The surface this binder covers is mostly helical, with acidic residues beside a run of hydrophobic side chains and a short strand at one side. It belongs to an HPr-rel-A system PqqD family peptide chaperone from Chromatiales.

Target: MNSGTHRWSVLPDTVLHWYCADDETLVYYEQAGTTHLLTATSAEALRFLEYNEANIGELVAVVSQTLTLDVDGDDEFFFLMEALVEQLQKLGLIEACAH

Starting antibody Fv: VH: QVQLVQSGAEVKKPGSSVKVSCKASGGSISDLLISWVRQAPGQGLEWMGWIYASRGRINYAQKFQGRVIITADESSNTAYMELNSLKSEDTAVYYCAKVDYDIDGLSGPDLYLAFDIWGQGTMVTVSS VL: DIVLTQTPLSLPVSLGDQASISCRSSQSVSRYSGNGYVHWYLQKPGQSPKLLIYKNSNRASGVPDRFSGSGSGTDFTLKISRVEAEDLGVYFCSQVQGNFRFTFGAGTKLELK

All structures and binding outcomes here come from computation, not measurement. Numbering is sequential along each chain. Binder residues are marked heavy or light, and unmarked residues are the target's.

Initially, heavy Trp50, Tyr52 and Tyr101 gather around the target's Phe79. Heavy Leu106 lies among His36, Leu38, Leu88 and Leu91, while light Arg31 pairs with Asp74 and Glu76. Each step changes the running best, beginning with this design.

## Step 1

Is heavy Y101D/I103Y/G108S beneficial, detrimental or neutral?

Prediction: Neutral, so the starting design stays.

Heavy Asp101 loses tyrosine's hydrogen bond to Glu82 and most Phe79 contact. Heavy Tyr103 keeps Leu80 and Ala83 but drops Leu84 and Gln87, while heavy position 108 still only grazes Thr39. New salt bridges from heavy Arg55 and Arg57 may compensate.

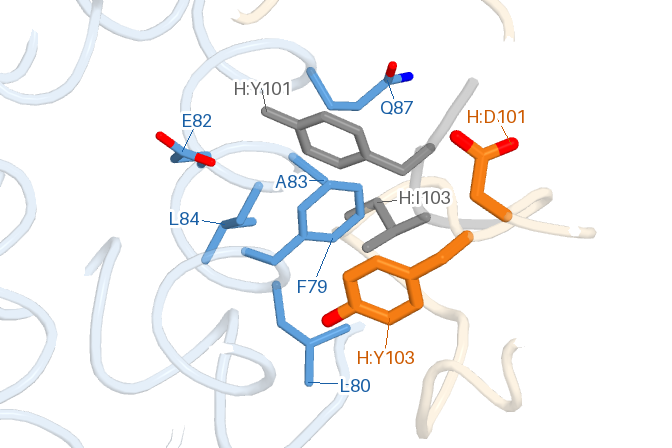
Heavy I103Y/Y101D near Phe79, Glu82 and Ala83, with old side chains gray, new ones orange and target residues blue. Here and below, any dashes link polar atoms that lie close in one sampled model; the discussion ignores those that don't recur across predictions.

## Step 2

Is heavy D31N/L111W with light R31H likely to gain or lose affinity?

Prediction: Likely neither, and the changes are dropped.

Heavy Trp111 hydrogen-bonds to Glu76 but gives up leucine's packing against Phe79 and Leu80. Light His31 rests on Glu76 without arginine's salt bridges, and heavy position 31 makes no lasting contact either way. New hydrogen bonds to Gln87 may offset the losses.

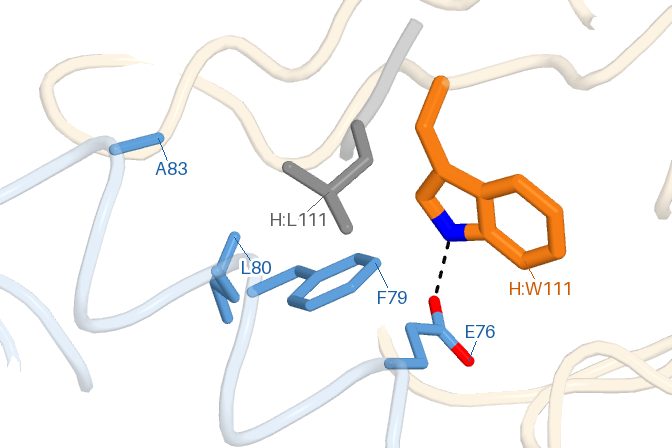
Heavy L111W beside Glu76, Phe79 and Leu80.

## Step 3

I need a binder at least as good as the running best. Does heavy Y52K/P109S with light N99S clear that bar?

Prediction: Yes, and surpasses it, becoming the running best.

Heavy Lys52 meets Phe79 as tyrosine did, and heavy Ser109 eases away from Thr39. Light Ser99 trades Asp75 contacts for a backbone hydrogen bond to Glu76. Lysine may suit the acidic surroundings, but its contribution is not isolated.

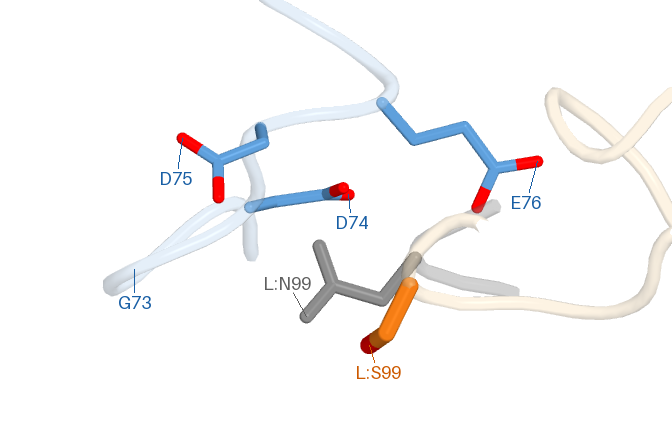
Light N99S beside Asp75 and Glu76.

## Step 4

May I ask whether heavy G105R with light F100Q is bad news for binding?

Prediction: Yes, very bad news. Neither change is kept.

Heavy Gly105 previously skimmed Gln87, and light Phe100 lay against Glu76 and Phe79. The variant cannot be placed reliably, so crowding by arginine and lost hydrophobic cover are only possibilities.

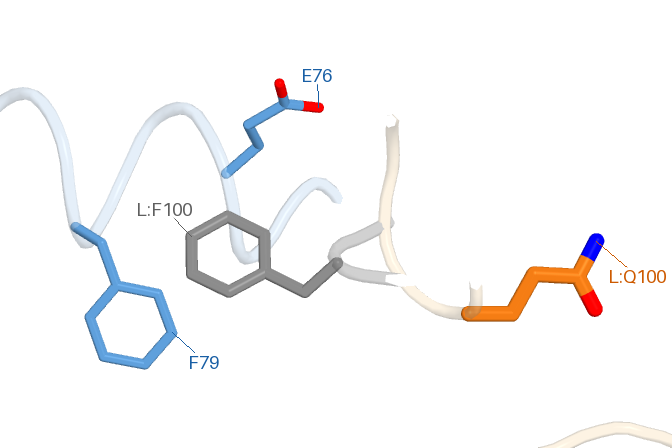
Light F100Q laid onto the earlier pose, near Glu76 and Phe79.

## Step 5

Which label fits light S99N/F100L: beneficial, detrimental or neutral?

Prediction: Beneficial. Both changes carry forward.

Restored light Asn99 bonds to the Asp75 backbone in place of serine's bond to Glu76. Light Leu100 keeps phenylalanine's partners and adds Asp75, while heavy Leu111 regains Glu76. The smaller hydrophobic side chain may fit more comfortably, though the changes arrive together.

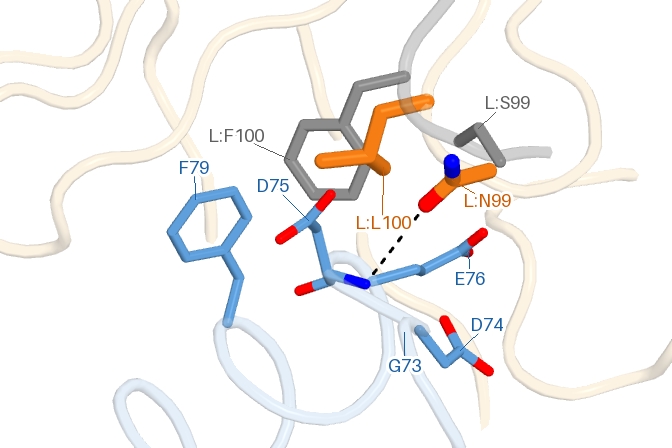
Light S99N/F100L beside Asp75, Glu76 and Phe79.

## Step 6

Should heavy L111F with light L100F gain or lose affinity?

Prediction: Likely to lose a great deal. Both leucines stay.

Heavy Phe111 retains Glu76, Phe79 and Leu80, and light Phe100 loses only Asp75. These contacts do not explain so large a drop. Nor does size alone, since step 2 tolerates heavy Trp111.

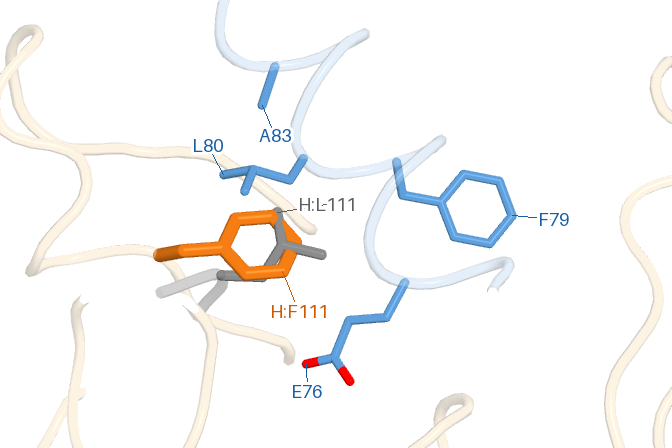
Heavy L111F among Glu76, Phe79 and Leu80.

## Step 7

Does heavy R55Y/Y101W at least equal the running best?

Prediction: Yes, it roughly matches it, without replacing it.

Heavy Tyr55 adds Phe79 and Glu82 to arginine's Phe78 contact. Heavy Trp101 touches both added residues too, hydrogen-bonding to the Phe79 backbone instead of Glu82. Heavy Ile103 loses its backbone bond to Gln87. Broader contact need not improve a design.

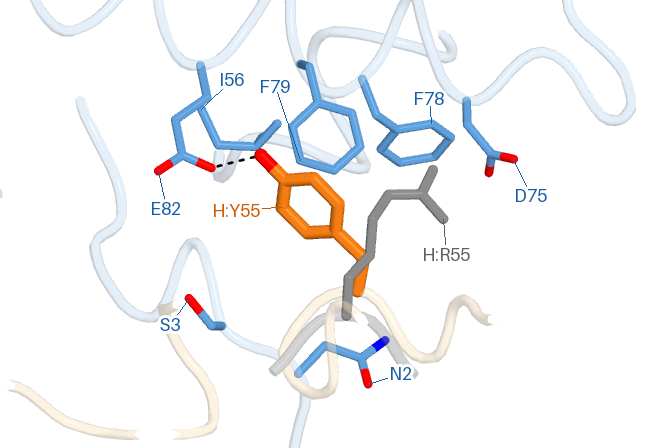
Heavy R55Y near Phe78, Phe79 and Glu82.

## Step 8

Would heavy G105S be bad news for binding?

Prediction: No, neither good nor bad. Glycine stays.

Glycine only brushes Gln87, and serine finds no stable partner. Neighboring heavy Leu106 exchanges His36 for packing against Ser42 and Gln87, perhaps an even trade.

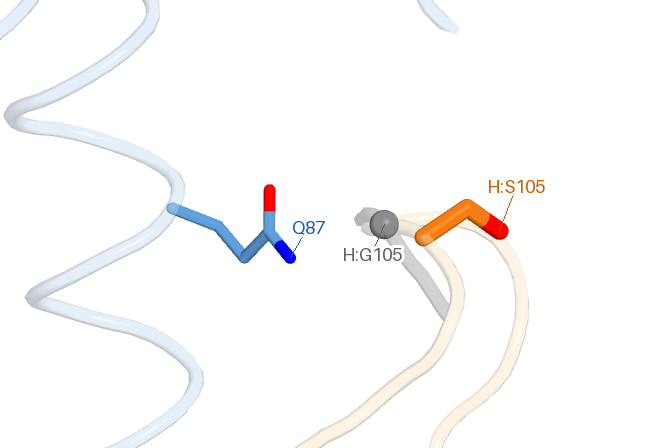
Heavy G105S near Gln87.

## Step 9

Would you label heavy Y101M beneficial, detrimental or neutral?

Prediction: Beneficial, giving a new running best.

Heavy Met101 holds Phe79 but gives up the hydrogen bond to Glu82, and heavy Asp102 and Ile103 lose theirs to Gln87. This single change suggests that a flexible hydrophobic fit matters more here than those polar bonds.

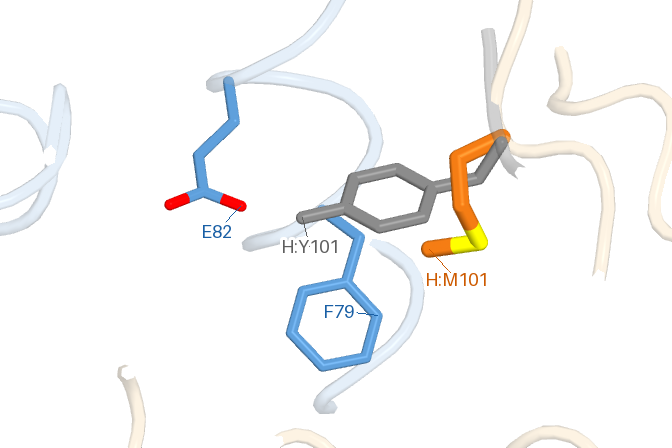
Heavy Y101M beside Phe79 and Glu82.

## Step 10

Is affinity likely to rise or fall with heavy S54K/G105N/S107R?

Prediction: Likely to fall, so the running best stands.

Heavy Lys54 bonds to the Met1 backbone where serine bonded to Asn2, and heavy Asn105 lacks even glycine's faint contacts. Heavy Arg107 still touches Leu37 but loses the backbone pairing with it, a plausible cost.

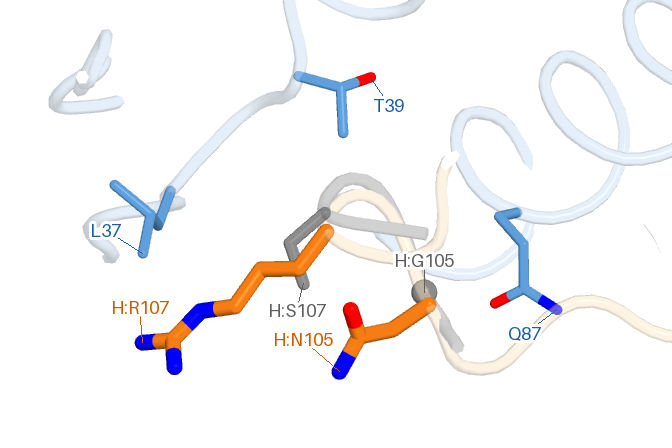
Heavy G105N/S107R near Leu37, Thr39 and Gln87.

## Step 11

With the running best as the bar, does heavy L106F/S107G plus light R31Y clear it?

Prediction: No, it falls far short and is dropped.

Heavy Phe106 leaves leucine's hydrophobic pocket and loses the backbone bonds to Thr39 and Ser42. Heavy Gly107 releases Leu37, and light Tyr31 cannot keep the Glu76 salt bridge. Several anchors appear to fail together.

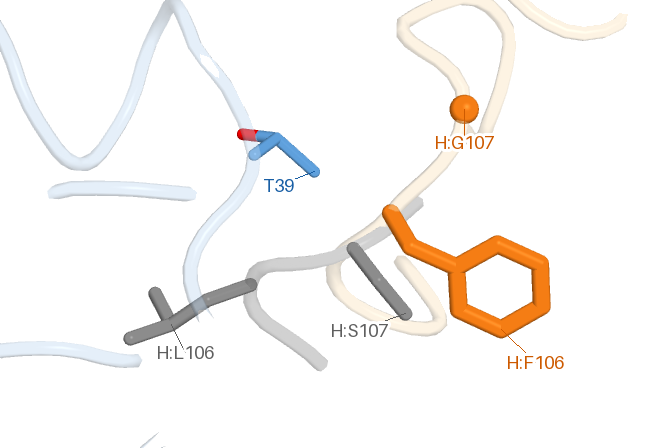
Heavy L106F/S107G near Thr39, with the old binder laid onto the new pose.

## Step 12

Could you tell me whether heavy R57K is bad news for binding?

Prediction: No, it makes little difference, and arginine stays.

Lysine preserves both the packing and the salt bridge with Asp75 and also reaches Phe79. The two long, positive side chains seem interchangeable here.

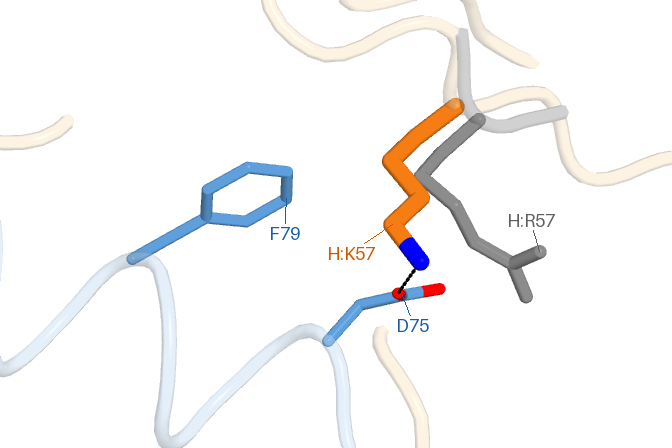
Heavy R57K beside Asp75 and Phe79.

## Step 13

Beneficial, detrimental or neutral: which describes heavy R55S/R57M/M101L?

Prediction: Beneficial. All three changes join the running best.

Heavy Ser55 largely withdraws from Phe78 and Phe79. Heavy Met57 now covers both rings and still touches Asp75, without the salt bridge. Heavy Leu101 keeps Phe79, which heavy Leu33 regains. Better hydrophobic cover may explain the gain, along with new light-chain hydrogen bonds to the Gly73 and Phe77 backbones.

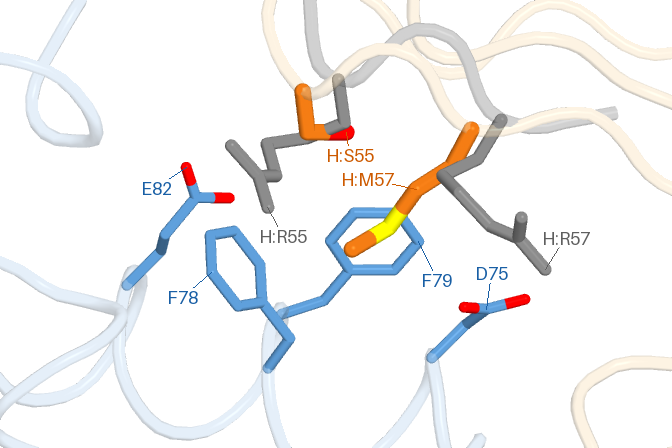
Heavy R55S/R57M near Asp75, Phe78 and Phe79.

## Step 14

Would you expect heavy W50Y/L101H/S107H to gain or lose affinity?

Prediction: Likely to lose heavily. Nothing carries forward.

Heavy Tyr50 keeps tryptophan's partners and adds a hydrogen bond to Asp75. However, the more polar heavy His101 leaves Phe79, and heavy His107 loses backbone pairing with Leu37. Either loss could contribute.

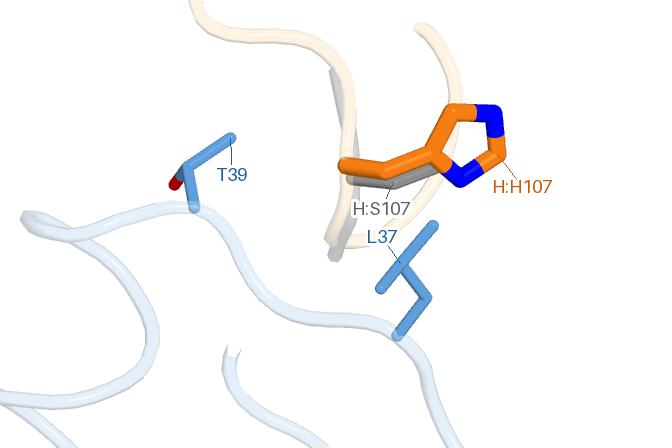
Heavy S107H beside Leu37 and Thr39.

## Step 15

Is heavy S54H at least as good as the running best?

Prediction: Yes, it is about level, though serine stays.

Serine scarcely reaches Asn2, whereas histidine hydrogen-bonds to it and also meets Gly4. Chain ends are often mobile, which may make these contacts worth little.

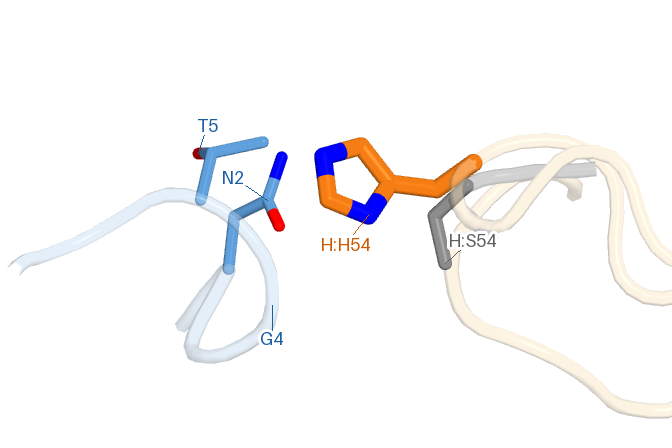
Heavy S54H near Asn2 and Gly4.

## Step 16

If you don't mind my asking, is heavy L106F/S109T bad news for binding?

Prediction: Yes, it is bad news, and the pair is dropped.

Heavy Phe106 keeps Leu38, Gln87 and Leu91 but loses leucine's other contacts, including its backbone bonds. Heavy Thr109 draws closer to Thr39, while heavy Ser107 leaves Leu37 and heavy Asp110 approaches the like-charged Glu76. The rigid ring may fit poorly and displace the loop.

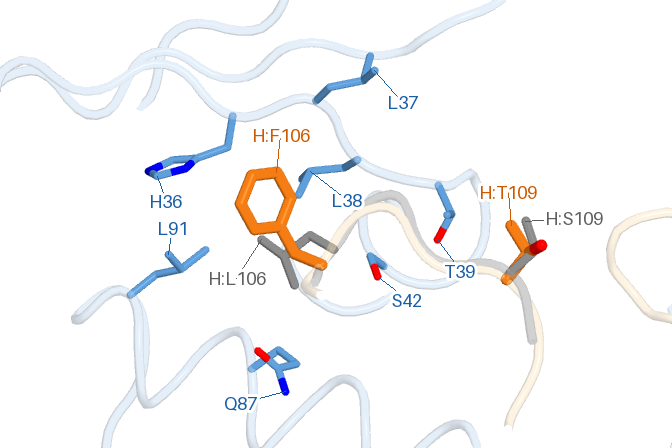
Heavy L106F/S109T near Leu38, Thr39, Gln87 and Leu91.

## Step 17

Which label suits heavy L33Q/L101F with light Y32W: beneficial, detrimental or neutral?

Prediction: Strongly detrimental. The running best stands.

Both replaced leucines lay against Phe79, while light Tyr32 hydrogen-bonded to Asp74 and the Phe77 backbone. Glutamine adds polarity and the larger rings add bulk, but without a dependable structure for the variant, the cause remains open.

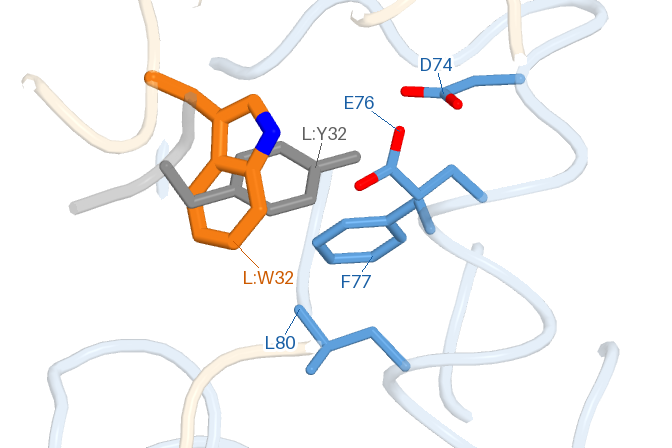
Light Y32W laid onto the earlier pose, near Asp74, Glu76, Phe77 and Leu80.

## Step 18

Is heavy S55F with light R31Y/L100R likely to gain or lose affinity?

Prediction: Likely to lose by a wide margin, so none is kept.

The changes enlarge heavy Ser55 near Phe78, remove light Arg31's charge beside Glu76, and put a charge where light Leu100 met Phe79. Any could hurt, but the variant's placement is too uncertain to tell.

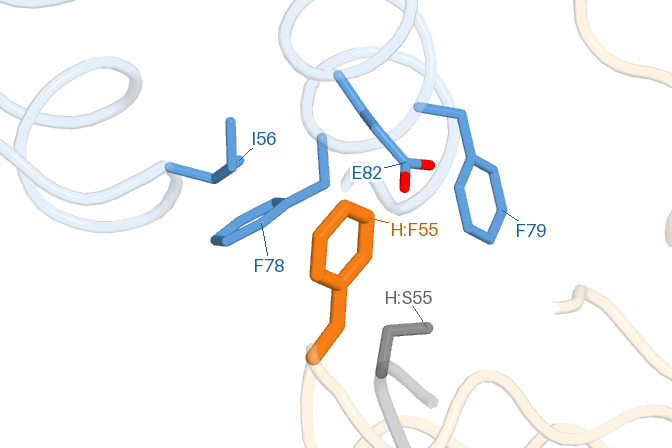
Heavy S55F laid onto the earlier pose, near Phe78, Phe79 and Glu82.

## What the target wants

The overall best comes from step 13 and is predicted to be far better than the start, with a confidently modelled interface. It carries heavy Y52K/R55S/R57M/Y101L/P109S and light F100L.

Final design: VH: QVQLVQSGAEVKKPGSSVKVSCKASGGSISDLLISWVRQAPGQGLEWMGWIKASSGMINYAQKFQGRVIITADESSNTAYMELNSLKSEDTAVYYCAKVDLDIDGLSGSDLYLAFDIWGQGTMVTVSS VL: DIVLTQTPLSLPVSLGDQASISCRSSQSVSRYSGNGYVHWYLQKPGQSPKLLIYKNSNRASGVPDRFSGSGSGTDFTLKISRVEAEDLGVYFCSQVQGNLRFTFGAGTKLELK

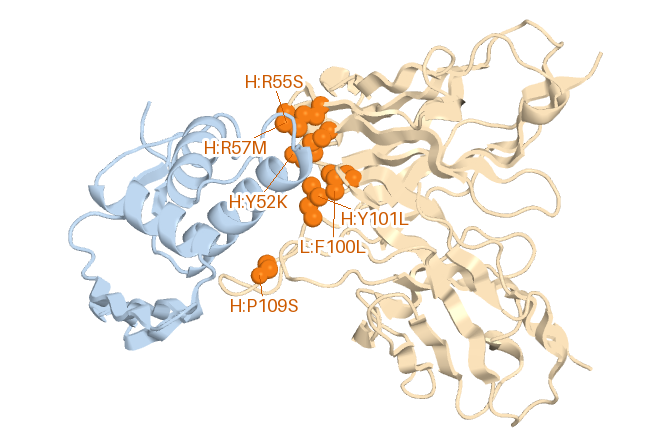
The final complex, target pale blue and binder pale orange, with side chains that differ from the start as orange spheres.

The predictions favor hydrophobic cover around Phe79, supplied by heavy Leu33, Trp50, Met57, Leu101 and Leu111 and by light Leu100. Aliphatic side chains do well there, with heavy Y101M the only gain traced to a single change. At the acidic rim, the favored design uses charged and polar partners: heavy Lys52 for Glu82, light Arg31 for Glu76, light Tyr32 for Asp74, and light Asn99 for the Gly73 and Asp75 backbones.

They also favor a second anchor, with heavy Ile103 along the helix, heavy Leu106 in its pocket, and the backbones of heavy Leu106 and Ser107 paired with the target's Thr39 and Leu37.

They argue against phenylalanine at heavy 106, replacing heavy Ser107, and polar or charged side chains at light 100, although each warning rests on combined changes. Extra contacts with the target's amino terminus bring no predicted gain.